Client: My target is a stress-response A/B barrel domain-containing protein from sordariomyceta: MANRVHRITMFKLPSKDDQAKLLDQYHKLDASQQRDGKPYILSMVVGTADEDARSQGFTFVSKTEFASMDDMKYYDDGCQAHQALKDFVKGNLKPEGVTTVYFQPQAMGGVDHASK

My starting nanobody is: EVQLVESGGGLVQPGGSLRLSCAASGFTISDYIMSWVRQAPGKGLEWIGRIFLSGNTDYNPSLKSLVTISRDNSKNTLYLQMNSLRAEDTATYYCARSDVWDADPINPLKGMDYWGQGTTVTVSS

Predicted starting complex, target first:
Amino acid sequence: MANRVHRITMFKLPSKDDQAKLLDQYHKLDASQQRDGKPYILSMVVGTADEDARSQGFTFVSKTEFASMDDMKYYDDGCQAHQALKDFVKGNLKPEGVTTVYFQPQAMGGVDHASK
Amino acid sequence: EVQLVESGGGLVQPGGSLRLSCAASGFTISDYIMSWVRQAPGKGLEWIGRIFLSGNTDYNPSLKSLVTISRDNSKNTLYLQMNSLRAEDTATYYCARSDVWDADPINPLKGMDYWGQGTTVTVSS
């Protein structure tokens, strides 16, 4: 738990219809993601951004967690379910940009984390 | 095979106009972010602008009044229209492709996976 790799991907996706289609694709990703026949994405939280002047055009966010850096790199390089999502975006949606960061937690806090 | 071939360069007088073309093959141009980049003799790369999958454009602020990027999806071709050309616009002009998943929203020169060979524009009287 403490050594998970956390990943955030944010999309500049202006079309509301495109945002809804992307959400559907993340549902499909969750349903079919696997490594060696087993689900390996430990957490996936996805949503459209609420309106805020500071969002700089980012409209859609996914946050995923992996047990290891190796699993996170597999998500990028080997996961057929993730590749299907990436192909769908390129062939069917009109994003203006995608930004990804990933990290291992250096601090974890908040009332929910303090009791664990 | 992915290829990008620029054309339309040449000698042009100061104050003139020129349209450059970039013919793409091996991929559909509207599925990628397409950029124009230039390199003046002895200088580094200067990003000119890009056209997104949607057709929206984004330009280097110092050049935006002088250039227009467009594409013709039926010809799979990217264009750069340049107006009011000056001697300082003498450069080799490249088109480049970025996968939307690899493009950097802050530094537009990052994330380009294929480049053309370039076409040379010389602005001289």
């Amino acid at each position: 738990m403490a050594n998970r790799v956390h990943r955030i991907t944010m999309f500049k996706l202006p079309s509301k219809d495109d945002q809804a289609k992307l959400l559907d694709q993340y549902h499909k990703l969750d349903a079919s993601q696997q490594r060696d026949g087993k689900p390996y994405i430990l957490s996936m939280v996805v949503g459209t951004a609420d309106e805020d002047a500071r969002s700089q055009g980012f409209t859609f966010v996914s946050k995923t967690e992996f047990a290891s850096m190796d699993d996170m790199k597999y998500y990028d390089d080997g996961c057929q379910a993730h590749q299907a999502l990436k192909d769908f975006v390129k062939g069917n949606l009109k994003p203006e940009g995608v930004t990804t960061v990933y990290f291992q937690p250096q601090a974890m806090g908040g009332v929910d984390h303090a009791s664990k | 095979e992915v290829q990008l071939v620029e054309s339309g360069g040449g000698l042009v007088q100061p104050g003139g106009s020129l349209r450059l073309s970039c013919a793409a093959s091996g991929f559909t141009i509207s599925d990628y972010i397409m950029s124009w980049v230039r390199q003046a003799p002895g200088k580094g790369l200067e990003w000119i602008g890009r056209i997104f999958l949607s057709g929206n454009t984004d330009y280097n602020p110092s050049l935006k009044s002088l250039v227009t990027i467009s594409r013709d999806n039926s010809k799979n071709t990217l264009y750069l229209q340049m107006n009011s050309l000056r001697a300082e616009d003498t450069a080799t002009y490249y088109c480049a492709r970025s996968d939307v998943w690899d493009a950097d929203p802050i530094n537009p020169l990052k994330g380009m996976d294929y480049w053309g060979q370039g076409t040379t524009v010389t602005v001289s009287s």

How does it sit on the target?

Consultant: It has no reliable predicted pose, so its contacts are unknown. All structures and binding effects here are computed rather than measured. Numbering runs sequentially along each chain, not by an antibody scheme.

Client: Evaluate S54Q+W101V, in the binder's CDR2 and CDR3 loops: better binder, worse binder, or equivalent?

Consultant: A worse binder than the start, by prediction. The mutant lengthens a polar side chain and removes a large aromatic one, but offers no dependable pose to explain the result.

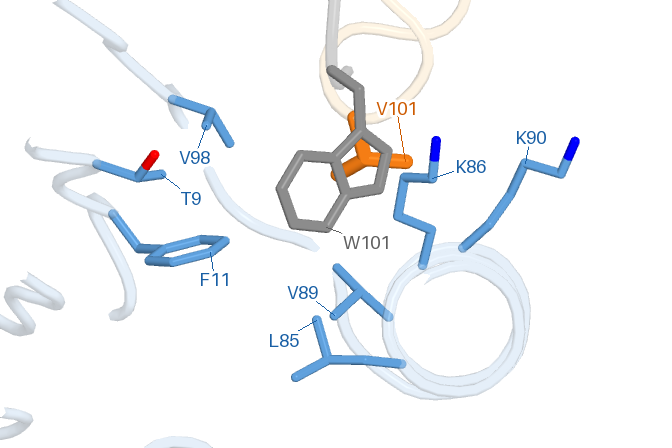
W101V near target Phe11, Leu85 and Val89, with the old side chain gray, the new one orange and target residues blue. Throughout, dashed lines are the polar contacts of just the one model drawn; the text follows the consensus of the predictions, so the two can differ.

Client: Will F52M+L53F, both in CDR2, let the binder engage the target more strongly?

Consultant: No, less strongly, the predictions say. The aromatic ring moves one position along, and the binder's placement stays uncertain.

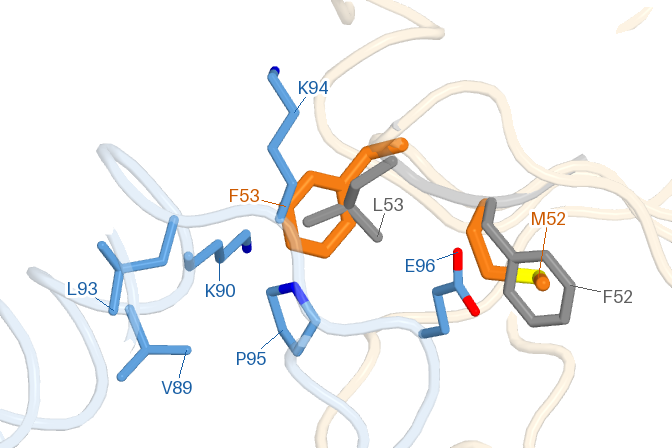
F52M+L53F near target Lys94, Pro95 and Glu96.

Client: Is binding gained or reduced with S54Y+V100F, which adds aromatics to CDR2 and CDR3?

Consultant: Predicted binding is reduced. Bulk may be unwelcome, but there are no trustworthy contacts to show it.

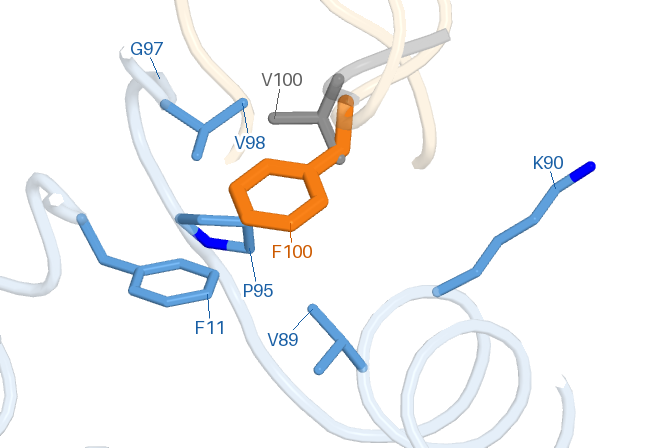
V100F near target Lys90, Pro95 and Gly97.

Client: Is the Y32S+V100D mutant, changing CDR1 and CDR3, predicted to bind more strongly?

Consultant: No, it appears to bind more weakly. It loses a ring and gains a negative charge, still without a clear pose.

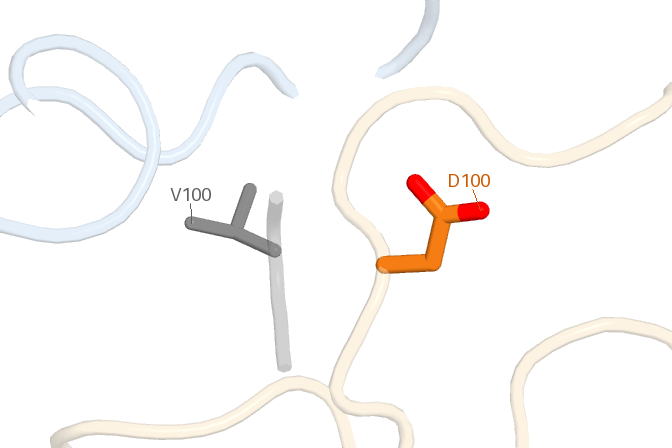
V100D, with the old binder laid onto the new pose and no target residue close enough to draw.

Client: How does V100Y+W101Y compare, with adjacent tyrosines in CDR3?

Consultant: It is a worse predicted binder, again with no placement to interpret. The starting design remains the current lead.

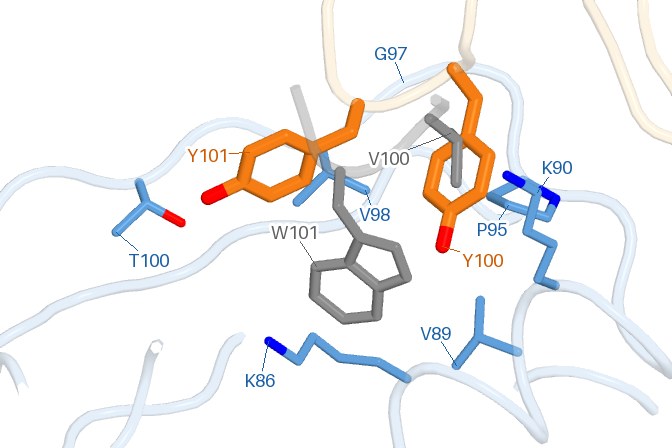
V100Y+W101Y near target Lys86, Val89 and Pro95.

Client: Will L53G, removing a CDR2 side chain, strengthen engagement?

Consultant: Yes, predicted binding is stronger, and this becomes the current lead. A credible pose emerges, with binder Gly53 just grazing target Lys94. The leucine may have been in the way, or glycine may allow a backbone shape that seats the loop.

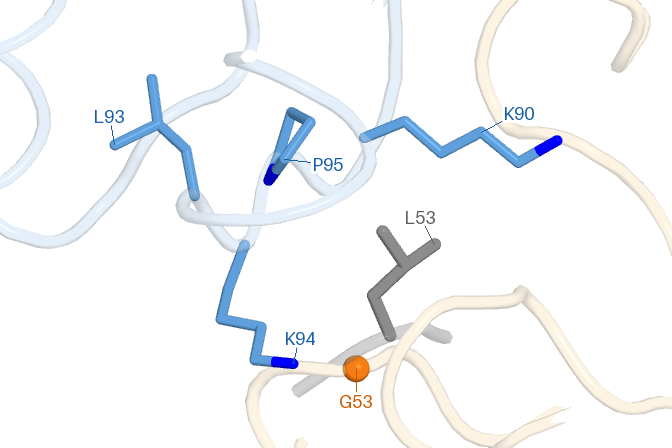
L53G near target Leu93, Lys94 and Pro95.

Client: In that pose, binder Asp31 forms a salt bridge with target Lys94, while binder Asp99 lies against target Lys90 and pairs with its charge. Is binding gained or reduced with D31N+D99P?

Consultant: Greatly reduced in the predictions, and the pose becomes uncertain. Both negative charges go, and proline constrains the backbone, so either mutation could be responsible.

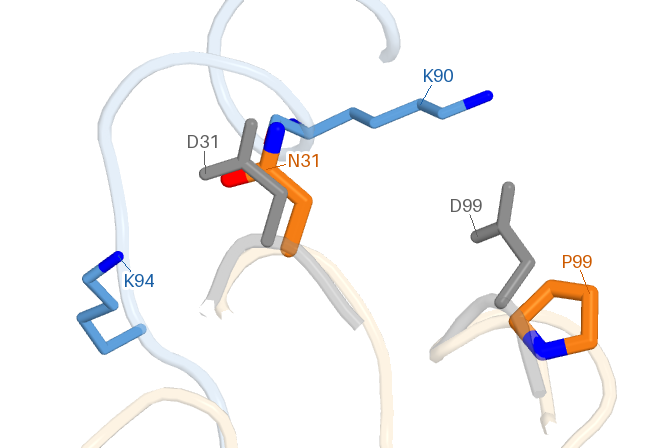
D31N+D99P near target Lys90 and Lys94.

Client: Binder Tyr32 rests against target Lys90 and hydrogen-bonds to it. Is Y32R predicted to bind more strongly?

Consultant: No, it appears weaker, with no settled pose. Arginine probably loses the ring's packing while putting positive charge beside a lysine.

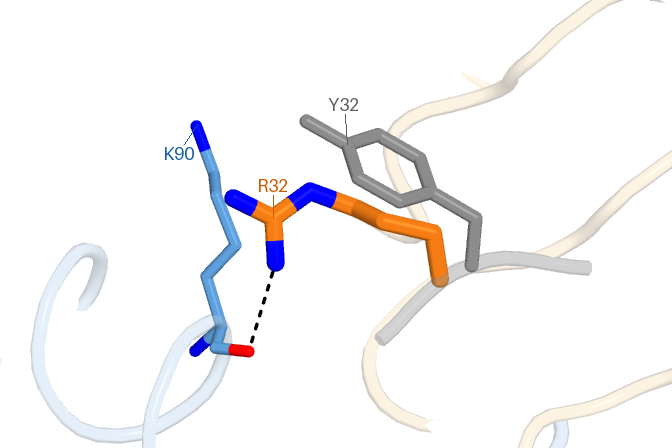
Y32R near target Lys90.

Client: Binder Val100 nestles against target Pro95 and Gly97. Is V100Y alone better, worse or equivalent?

Consultant: A far worse binder, as modelled, without a reliable placement. This spot seems to suit a compact hydrophobic residue, consistent with the earlier double mutants carrying phenylalanine, tyrosine or aspartate here.

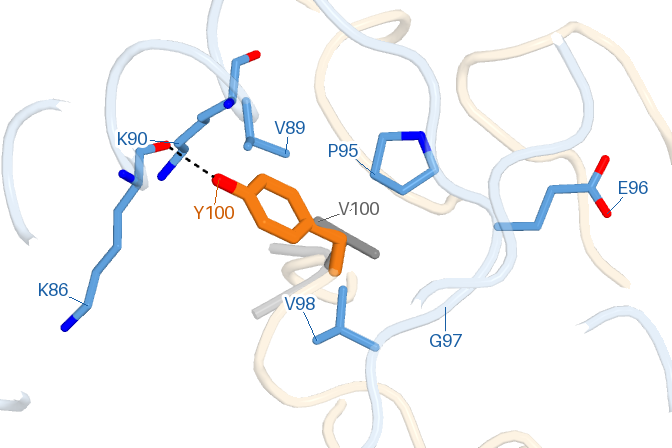
V100Y near target Lys90, Pro95 and Gly97.

Client: Binder Ser54 hydrogen-bonds to target Glu96, and binder Pro105 only brushes target Thr99. Will S54T+P105L engage the target more strongly?

Consultant: Yes, more strongly by prediction, so both join L53G in the current lead. Binder Thr54 keeps the hydrogen bond and packs against target Lys94 and Glu96, while binder Leu105 reaches target Phe58 and Gly97. Threonine adds a methyl group while retaining a hydroxyl, and leucine extends greasy surface toward an aromatic ring. Either or both could explain the gain.

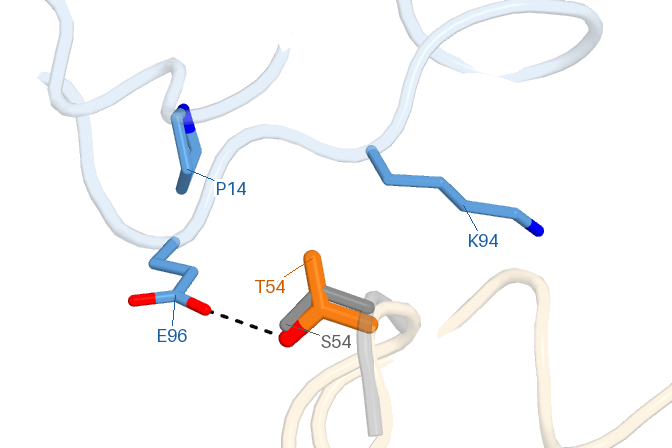
S54T near target Pro14, Lys94 and Glu96.

Client: Binder Asp31 pairs with target Lys94. Binder Trp101 sits among target Phe11, Leu85, Lys86, Val89 and Val98, hydrogen-bonding to the Lys86 backbone. Is binding gained or reduced with D31W+W101E?

Consultant: Computed binding is sharply reduced, and no clear pose remains. Glutamate is probably a poor replacement for tryptophan in that largely hydrophobic pocket, though the bulk at binder position 31 may also contribute.

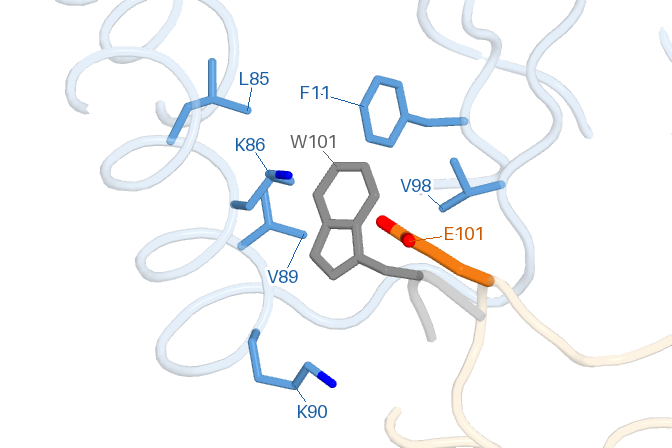
W101E near target Phe11, Leu85, Lys86, Val89 and Val98.

Client: Binder Asp99 still has its packing and salt bridge with target Lys90. Is D99W predicted to bind more strongly?

Consultant: No, it appears to bind far more weakly and cannot be placed reliably. Together with the proline-containing mutant, this suggests that a small acidic residue matters here.

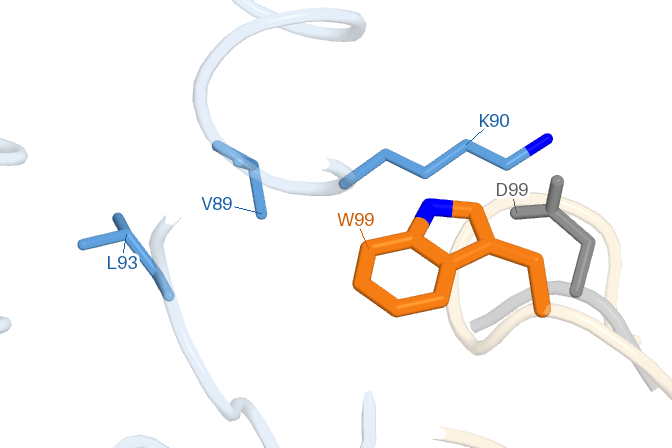
D99W near target Val89, Lys90 and Leu93.

Client: Evaluate D31H, which replaces the binder's salt-bridge partner for target Lys94.

Consultant: A better predicted binder, and the mutation enters the current lead. Binder His31 lies against target Gly91, although the salt bridge disappears, as does a hydrogen bond from binder Ser30's backbone to target Lys94. The ring may fit well where glycine leaves the helix backbone exposed. That salt bridge looks dispensable, so its loss alone is unlikely to explain the earlier mutants at this position.

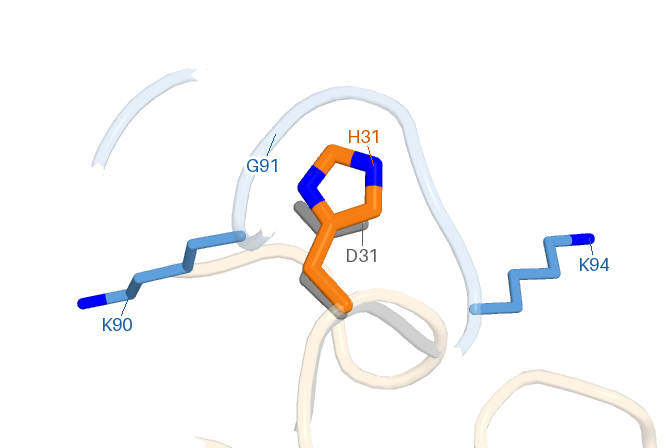
D31H near target Lys90, Gly91 and Lys94.

Client: Binder Asp104 and Lys110, in CDR3, make no persistent target contact. Will D104N+K110L strengthen engagement?

Consultant: Yes, modelled binding is stronger, and both mutations join the current lead. Neither new residue touches the target consistently, so contacts do not explain the gain.

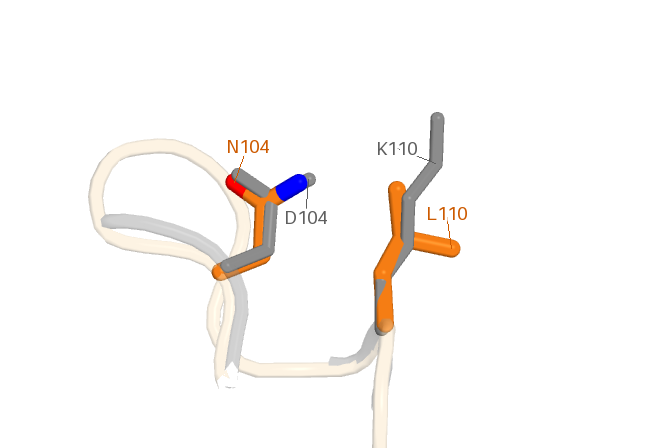
D104N+K110L, with no target residue close enough to draw.

Client: Binder Tyr32 leans on target Lys90, and binder Gly53 skims target Lys94. Is binding gained or reduced with Y32L+G53D?

Consultant: Predicted binding is greatly reduced and the pose is no longer clear, so the current lead stands. Losing the ring, crowding the glycine's position, or both may be responsible.

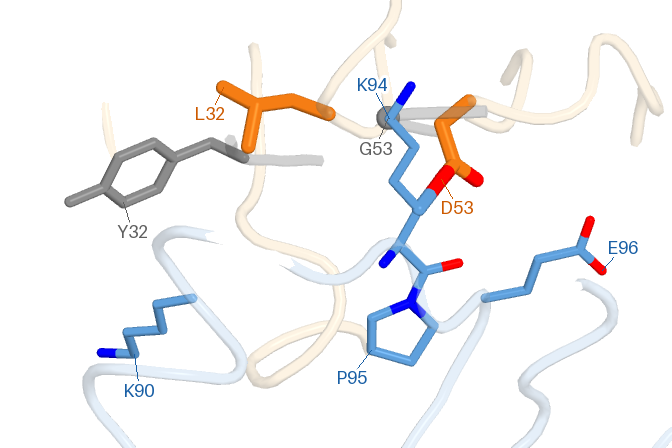
Y32L+G53D near target Lys90, Lys94, Pro95 and Glu96.

Client: Which design comes out best overall?

Consultant: The one carrying D31H+L53G+S54T+D104N+P105L+K110L. It is predicted to bind far better than the start, with a confidently modelled interface. Its sequence is: EVQLVESGGGLVQPGGSLRLSCAASGFTISHYIMSWVRQAPGKGLEWIGRIFGTGNTDYNPSLKSLVTISRDNSKNTLYLQMNSLRAEDTATYYCARSDVWDANLINPLLGMDYWGQGTTVTVSS

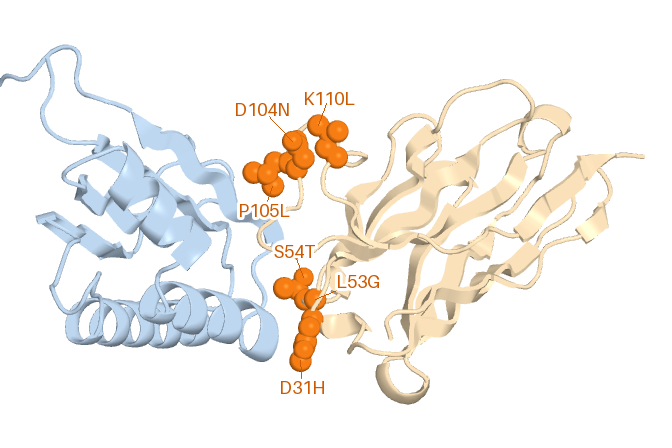
The whole final complex, with the target pale blue, the binder pale orange and side chains that differ from the start as orange spheres.

Client: What does this target want from a binder?

Consultant: In CDR3, the predictions favor a large aromatic, Trp101, in the pocket formed by target Phe11, Leu85, Lys86, Val89 and Val98. Beside it, they favor the binder's compact Val100 against target Lys90 and Pro95, and its acidic Asp99 paired with target Lys90. Hydrophobic binder Leu105 covers target Phe58 and Gly97.

In CDR1, they favor rings, with binder His31 on target Gly91 and binder Tyr32 on target Lys90. In CDR2, they favor glycine at 53, while binder Phe52 packs against target Glu96 and the small polar Thr54 and Asn56 of the binder hydrogen-bond to it. Uncharged residues at binder positions 104 and 110 are favored as a pair, for unclear reasons.

On the binder, the predictions argue against arginine at 32, tryptophan at 99 and tyrosine at 100. They also discourage replacing Trp101, putting a bulky or acidic residue at 53, or placing a large one at 54, though that evidence comes from paired mutations.